# Mutating a minibinder against a bacterial probable nicotinate-nucleotide adenylyltransferase

Target sequence: MTSIGIFGGSFNPPHVAHQLVALYVLETQAVDELWLVPVFEHPLGKKPAAPFEHRVEQCERLAASLPRTRVSRAEQESGEARTVDLLEWLHRQHPGTKFALVLGTDLNAERPQWKNFDRIQQLARLITVQRGGFTQGETNLVLPEVSSTHVRALLKSGGEVSHLVPREVLAAIRAARTYT

Starting binder sequence: MVEKKPVIVINKEEGSRATVYVYSDGSIEVETEDKNGKHKKLLNLLEKIALEYPEVFKEMYKRVKQ

This is the structural model for those sequences.
């Protein structure tokens, strides 16, 4: 009955490319809702520069600008780091729900989540968004070249990011002094 | 010579089609066969985003291959 798109990522910070992917998915991929699922804190090694709560607030600001979009703390609540385990947990929490997983963008590249890919395909429909290029005759989106790493570097150096980051997201960043 | 490139294509079963083109300056043009205005709200939002963030759309232009 209900179909939910899962857009996982670090969102560190979210930016206009995330906004465009979200709009594309909502319009073209037959989901009732889209959930932004920010990565929780990894127990090993690599960590997002910003605290989880800062990234959740930034995602809330992005979601407010989008139809049928919300932020999910599912990674924090489940305690799961691998995509397959998160999807198993989501199915337990939402019996009868269909999930679609957004894949194949630089926006997801920071997640170590490719284990058990066959099982992932059983648990969710896959929504692939290509980086660059245009597929003839298909519903498609050309991703802009915006990276959270570039945005963070500009913020740290006092550079301008208003052309890359939605205004309400930037307001949250500045209020919490994230990435200074 | 100024040319436009497609960056978002919507091709629906119900005969609703829309293509968002971008120019090198980041401005967009929408071409649509949208019988019931199903995509009107999305397209209006995309036009607003393109006005607010032309540099993002300039990057999309560069990434489209001929």
């Amino acid at each position: 009955m209900t179909s939910i798109g899962i857009f996982g990522g670090s969102f560190n910070p979210p930016h206009v490319a995330h906004q465009l992917v979200a709009l594309y998915v909502l319009e073209t991929q037959a989901v009732d809702e889209l959930w932004l699922v920010p990565v929780f804190e990894h127990p090993l090694g690599k960590k997002p520069a910003a605290p989880f709560e800062h990234r959740v607030e930034q995602c809330e600001r992005l979601a407010a600008s989008l139809p049928r979009t919300r932020v999910s703390r599912a990674e924090q609540e489940s305690g799961e780091a691998r995509t397959v385990d998160l999807l198993e947990w989501l199915h337990r929490q939402h019996p009868g729900t269909k999930f679609a997983l957004v894949l194949g963008t630089d926006l997801n590249a920071e997640r170590p989540q490719w284990k058990n890919f066959d099982r992932i395909q059983q648990l969710a429909r896959l929504i692939t968004v290509q980086r660059g290029g245009f597929t003839q005759g298909e519903t498609n989106l050309v991703l802009p070249e915006v990276s959270s790493t570039h945005v963070r570097a500009l913020l740290k150096s006092g550079g301008e990011v208003s052309h890359l980051v939605p205004r309400e997201v930037l307001a949250a960043i500045r209020a919490a002094r994230t990435y200074t | 010579m100024v040319e436009k490139k497609p960056v978002i294509v919507i091709n629906k079963e119900e005969g609703s089609r829309a293509t968002v083109y971008v120019y090198s300056d980041g401005s967009i043009e929408v071409e649509t066969e949208d019988k019931n205005g199903k995509h009107k709200k999305l397209l209006n939002l995309l036009e607003k985003i393109a006005l607010e963030y032309p540099e993002v759309f300039k990057e999309m232009y560069k990434r489209v291959k001929q």

All structures here are predicted, and each verdict on binding comes from scoring a modelled interface, with nothing measured.

## Candidate 1: M60->L

Binder M60, in the second helix, packs against target L20 and P144. With leucine in its place, the candidate ranks worse than the starting design, which remains the running best.

The complex cannot be modelled with confidence, so there are no new contacts to examine. Leucine is still hydrophobic, but it is shorter and branched. The site may depend on the reach and flexibility of methionine.

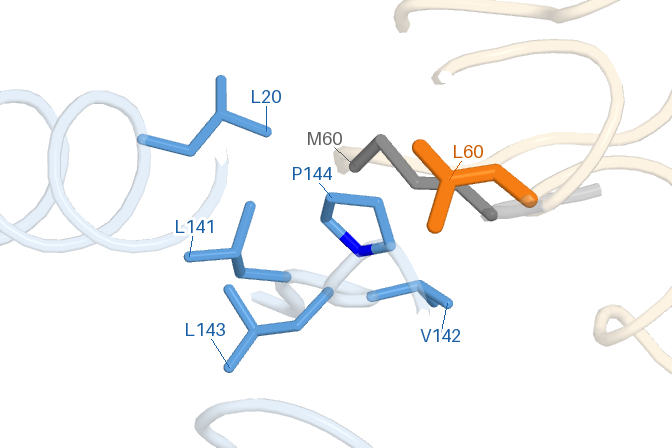
M60->L beside target L20 and L141 to P144, with the old side chain in gray, the new one in orange and target residues in blue. Only one of the repeated predictions is pictured each time, with dashes for its possible hydrogen bonds; the text counts only contacts that most of the models share.

## Candidate 2: L42->N/L45->M/L46->E/E52->H

All four positions lie in the binder's first helix. L42 rests on target L23 and E27, L45 on target L23, and L46 only grazes target L20 and L23. Binder E52 forms a salt bridge with target R167. The candidate scores far below the starting design.

No reliable binding pose emerges. Asparagine and glutamate put polar groups on a helix face that meets target leucines, and histidine removes the negative charge that paired with the arginine. Either could be costly, but the four mutations cannot be judged separately.

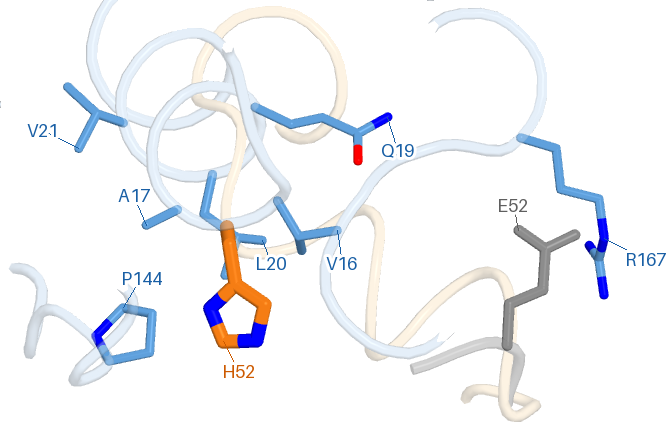
E52->H, laid onto the earlier design's pose, near target V16, Q19, L20 and R167.

## Candidate 3: Y53->F

Binder Y53 sits in the loop between the helices. It packs against target V16, H163 and P166 and hydrogen-bonds to the backbone of target R167. The phenylalanine version is expected to be a much stronger binder and becomes the running best.

F53 keeps those packing partners and adds target L164 and V165. The mutation removes only a hydroxyl, which suggests that the bare ring settles better into this largely nonpolar pocket, and that the fit is worth more than the tyrosine's hydrogen bond.

Other contacts shift too. Binder E52 exchanges its salt bridge with target R167 for a hydrogen bond to that residue's backbone. Binder E59 gains a backbone partner in target E145, while binder R63 stops packing on target R131 and P144.

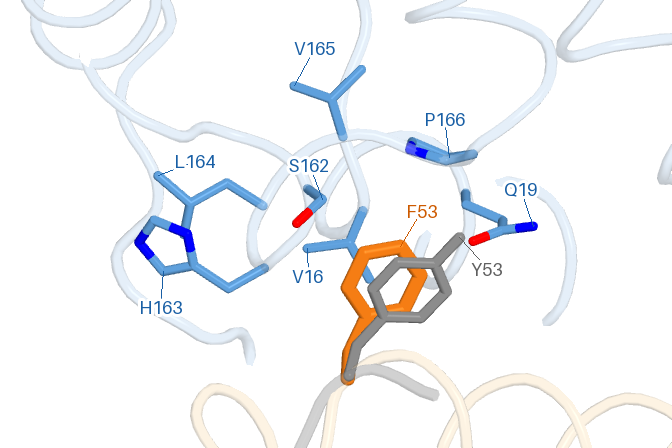
Y53->F among target V16, Q19 and S162 to P166.

## Candidate 4: I8->K/K12->R/E52->R/F53->L

In the binder's first strand, I8 packs on target L141 and K12 hydrogen-bonds to the backbone of target E27. Binder E52 bonds to the backbone of target R167, and F53 fills the pocket of target V16 and H163 to P166. This combination ranks far worse than the running best.

The prediction yields no trustworthy pose. Plausible causes include a charge replacing the hydrophobic I8, an arginine introduced near target R167, and the loss of the aromatic ring at position 53. None is tested alone here.

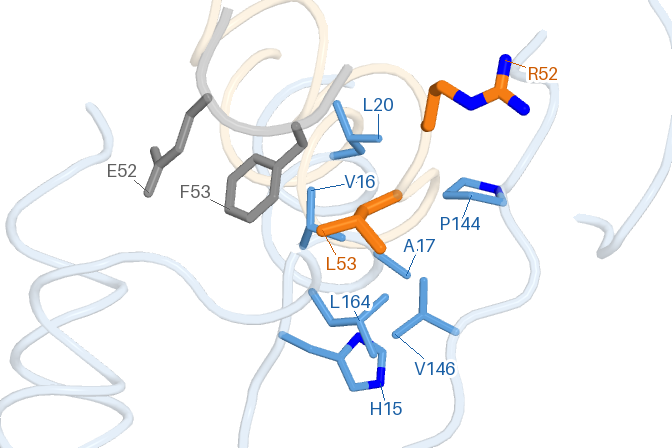
F53->L and E52->R, laid onto the earlier design's pose, near target V16, L20, P144 and L164.

## Candidate 5: M60->F

Binder M60, still lying against target L20 and P144, now becomes an aromatic residue. The candidate is predicted to bind much more weakly than the running best.

F60 retains both partners and also reaches target V142 and L143, but binder V7 loses its packing on target V142. The rigid ring may crowd the place where the binder's strand and second helix meet the target. Since leucine also does worse, the position seems to need methionine's shape as well as its hydrophobicity. Touching more residues does not guarantee a better design.

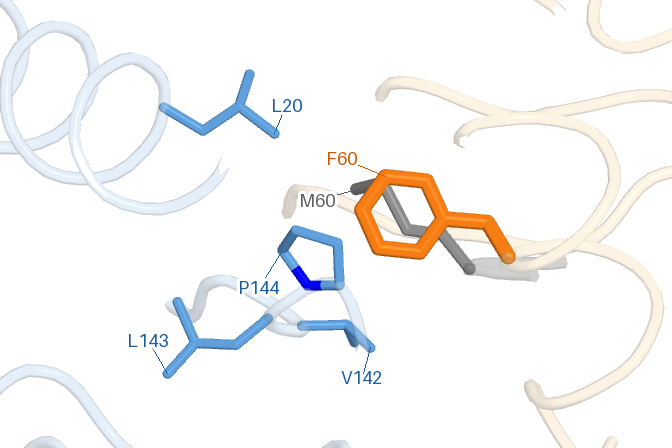
M60->F against target L20, V142, L143 and P144.

## Candidate 6: H39->K/L42->S/E52->Q/R63->K

Binder H39 packs on and hydrogen-bonds to target E27, L42 contacts target L23 and E27, and E52 bonds to the backbone of target R167. In the second helix, binder R63 bonds to the backbone of target L143 and both packs and forms a salt bridge with target E145. The score falls far below that of the running best.

Neither K39 nor S42 holds a steady contact, and Q52 only brushes the target. K63 keeps its interactions with target E145 but lacks the backbone bond. Binder V7 and E59 lose contacts as well, and new ones from binder K12 and M60 evidently do not compensate. A loosened first helix is a likely contributor, though no single mutation can be blamed.

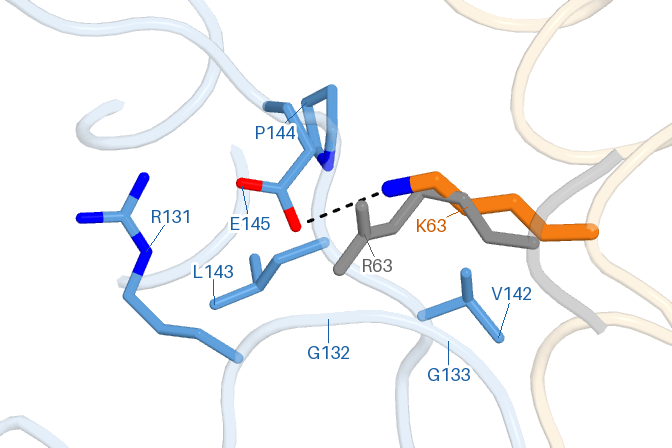
R63->K near target R131, L143 and E145.

## Candidate 7: E59->Q

Binder E59, in the second helix, hydrogen-bonds to the backbone of target E145. Replacing it with glutamine leaves the ranking about the same, and the mutation is not carried forward.

Q59 preserves the bond and adds packing on target E145, while binder K12 loses its bond to the backbone of target E27. Removing a negative charge near a target glutamate looks sensible, but on its own it brings no clear benefit.

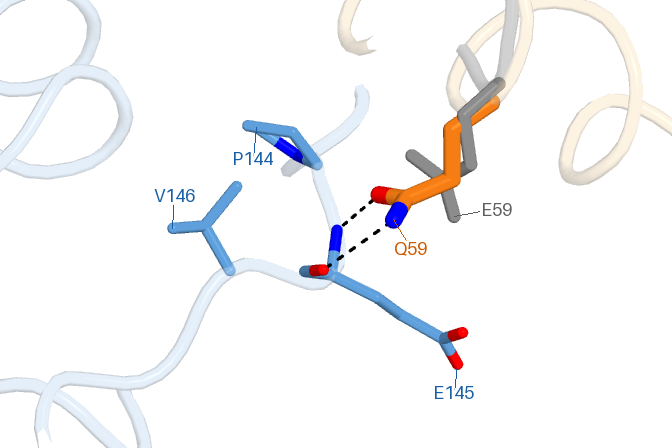
E59->Q beside target P144, E145 and V146.

## Candidate 8: K5->L/L45->I/E59->Q/R63->K

Binder K5, in the first strand, has no stable target contact, and L45 packs on target L23. Binder E59 bonds to the backbone of target E145, while R63 engages that residue's side chain and the backbone of target L143. The candidate scores above the running best and replaces it, carrying all four mutations forward.

L5 makes no lasting contact either. I45 keeps target L23 and adds P67, which binder K41 now touches too. Q59 retains its bond and packs on target P144 and E145. K63 maintains the backbone bond and salt bridge and packs on target V142, although it lies near the like charge of target R131. Binder K12 gains a salt bridge with target E27.

Broader packing by both helices may explain the gain. E59->Q was neutral alone and R63->K also appeared in a much poorer candidate, so the credit belongs to the set.

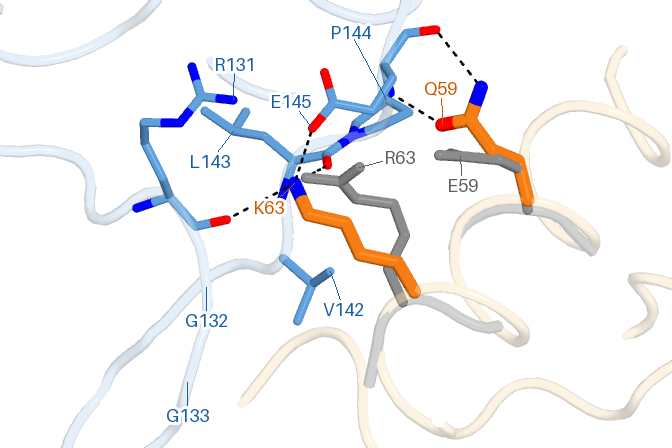
R63->K and E59->Q near target R131 and V142 to E145.

## Candidate 9: I10->A/K41->P/L42->A/N44->K

Binder I10, in the first strand, packs on target E27 and T28. In the first helix, K41 touches target P67, L42 rests on target L23 and E27, and N44 has no regular partner. A much weaker binder than the running best is expected from these mutations.

A10 contacts target Y24 and T28, but P41, A42 and K44 make no steady contacts. Target E27 also loses its salt bridge with binder K12 and its hydrogen bond with binder H39. The alanines probably leave this region underpacked, and proline may distort the helix. Every candidate that replaces L42 does far worse, though always with other mutations present.

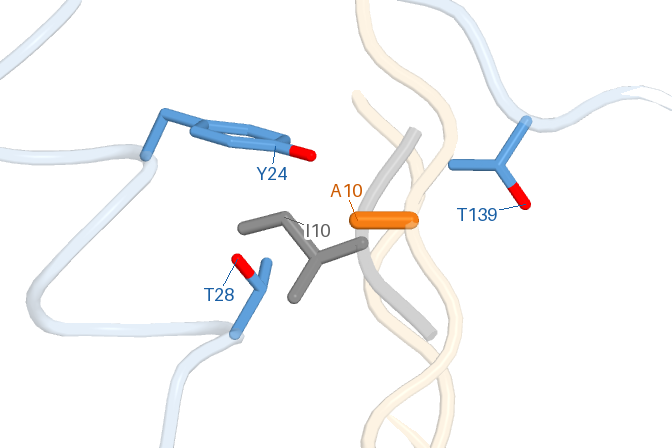
I10->A near target Y24, T28 and T139, with the old binder laid onto the new pose.

## Candidate 10: E13->P

Binder E13 lies in the loop after the first strand, without a consistent target contact. The proline version scores about level with the running best and is not kept.

P13 also stays clear of the target. Binder K12 loses its salt bridge with target E27, and binder K63 is no longer close to target R131. The loop appears to tolerate proline without profiting from it.

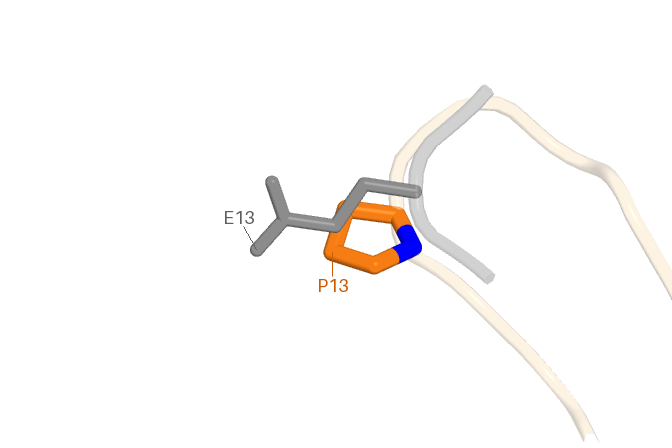
E13->P, with no target residue close enough to be drawn.

## Candidate 11: F57->L

Binder F57, in the second helix, packs on target L20. With leucine there, the ranking is essentially unchanged, so the running best keeps F57.

L57 has no persistent target contact. The lost packing seems dispensable, perhaps because binder I49 and M60 also cover target L20.

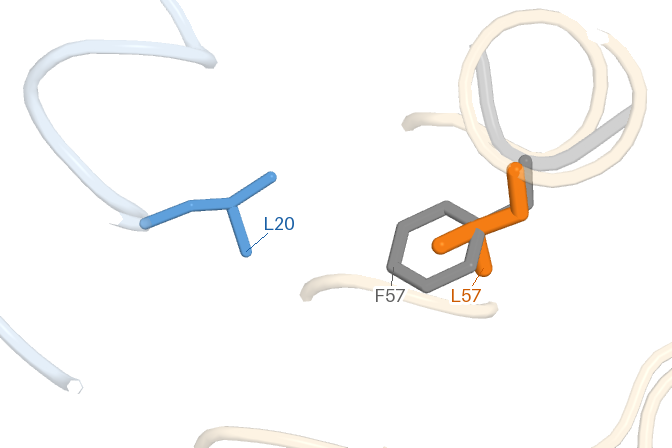
F57->L next to target L20.

## Candidate 12: K12->V

Binder K12 engages target E27 through packing, a salt bridge and a hydrogen bond to its backbone. The valine candidate is expected to bind about as well as the running best, which stays in place.

V12 packs on target T28 instead, and binder V9 picks up target E138, while binder K41 loses target P67. Either the new packing offsets the lost polar contacts, or those contacts contribute little, as is common for salt bridges exposed to water.

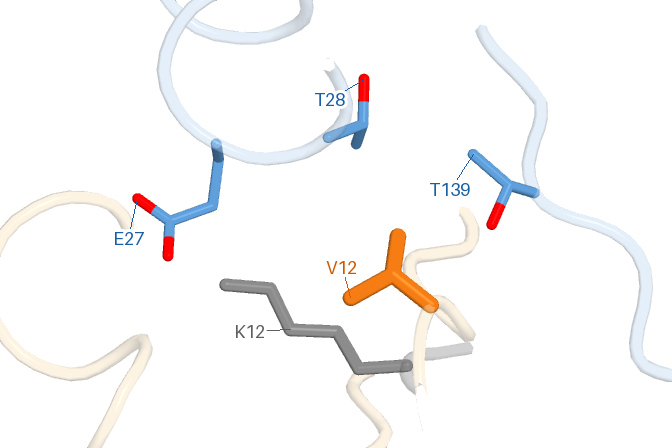
K12->V near target E27, T28 and T139.

## Candidate 13: F53->V

The ring of binder F53 contacts target V16 and the stretch from H163 to P166. Valine at this position ranks far worse than the running best.

V53 reaches only target H163. Binder I49 also loses target L20, binder V7 stops packing on target V142, and the K12 salt bridge disappears, with only modest gains at binder E55 and M60. Valine is probably too small to fill the pocket. Together with the tyrosine comparison, this points to a need for a side chain that is both large and nonpolar.

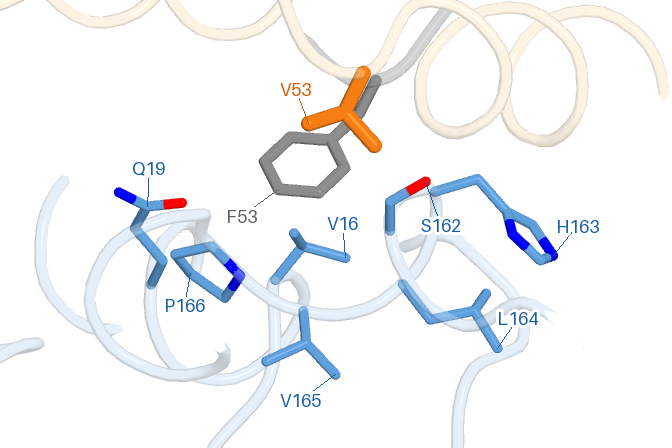
F53->V among target V16, Q19 and S162 to P166.

## Candidate 14: L43->H

Binder L43 belongs to the first helix and has no steady contact with the target. Histidine here ranks better, making this candidate the running best.

H43 does not engage the target either. Binder K63 gains packing on target E145, while binder N11 and H39 lose hydrogen bonds to target G137 and E27, respectively, and binder K41 loses target P67. These contacts do not explain the improvement, which may come indirectly from the binder's own fold.

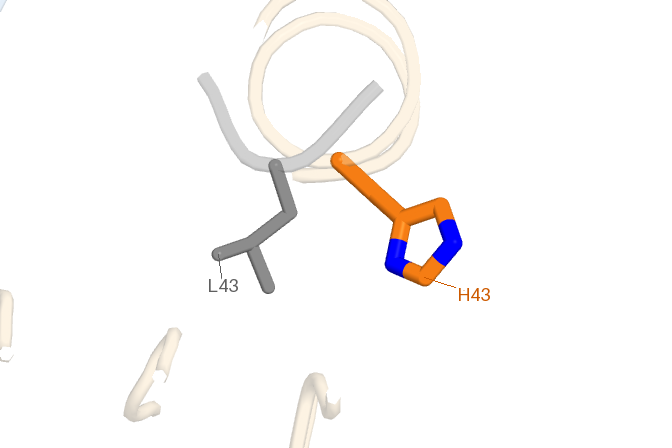
L43->H, with no target residue near enough to be shown.

## Candidate 15: P6->A

Binder P6, in the first strand, packed on target F134 in the starting design but has no stable contact in the running best. The alanine candidate scores far below the running best.

A6 makes no steady contact itself, yet neighboring binder V7 loses its backbone hydrogen bond with target V142. Binder I10 loses target T28 and the K12 salt bridge breaks, although binder S16 and H39 gain bonds to target E27. Proline restricts backbone motion, so it may hold the strand in the shape needed to pair with the target.

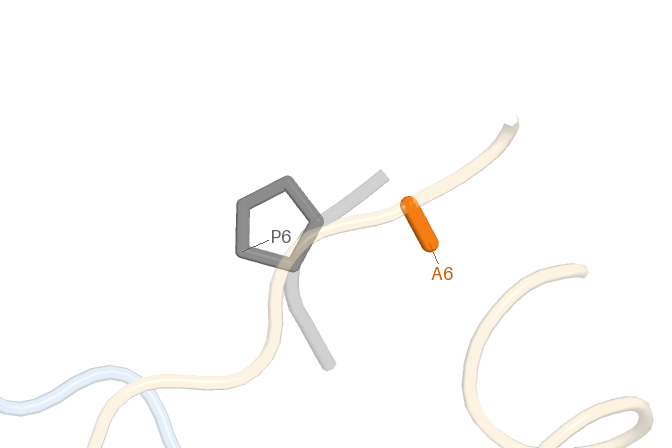
P6->A, with the old binder laid onto the new pose and no target residue close enough to be drawn.

## Candidate 16: I10->A/L46->F/F53->K/K63->V

Binder I10 packs on target E27 and T28, L46 on target L23, and F53 on target V16 and H163 to P166. Binder K63 contacts target V142, the backbone of L143 and the charged side chain of E145. Predicted binding is much weaker than for the running best.

No pose can be assigned with confidence. Lysine in the nonpolar pocket is a strong suspect, given the sensitivity of position 53. However, valine also cannot make K63's salt bridge, and the other two mutations change the size of packing residues, so the cause is not isolated.

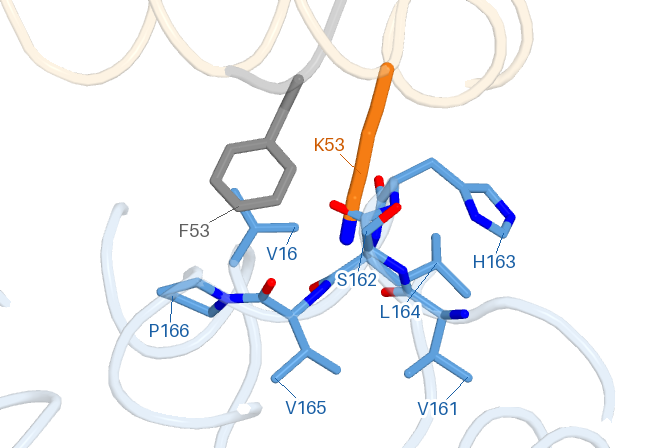
F53->K, laid onto the earlier design's pose, near target V16 and V161 to P166.

## The final design

The overall best is candidate 14, which carries K5->L/L43->H/L45->I/Y53->F/E59->Q/R63->K. It ranks far better than the starting design, and its predicted interface is confident.

Final binder sequence: MVEKLPVIVINKEEGSRATVYVYSDGSIEVETEDKNGKHKKLHNILEKIALEFPEVFKQMYKKVKQ

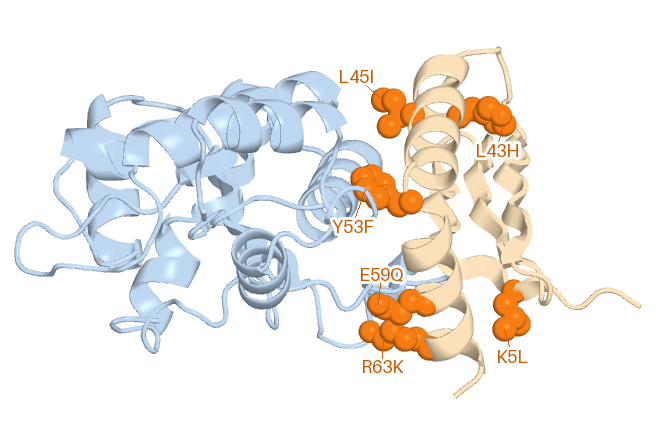
The whole final complex, with the target in pale blue, the binder in pale orange and the side chains that differ from the start as orange spheres.

## What this target wants from a binder

The predictions most clearly favor phenylalanine at binder position 53, in the pocket of target V16 and H163 to P166. Both tyrosine and valine do much worse. At position 60 they favor methionine over leucine or phenylalanine, packed against target L20, V142 and P144.

The favored design pairs binder V7, V9 and N11 through backbone hydrogen bonds with target V142, N140 and T139, with P6 apparently supporting that geometry. Hydrophobic binder residues I8, I10, L42, I45, L46, I49, V56 and V64 pack along this target strand and around target V16, L20, L23 and T28. Combinations that put polar or much smaller side chains at these positions fare poorly where tried.

Among the polar contacts, binder E52 and Q59 bond to the backbones of target R167 and E145, and a positive residue at binder position 63 pairs with target E145. Binder positions 12, 13 and 57 tolerate the substitutions tested, and histidine is preferred to leucine at 43 for reasons the contacts leave open. Above all, the predictions argue against shrinking F53, replacing M60, stripping hydrophobic contacts from the first helix, or changing P6 merely because it does not touch the target.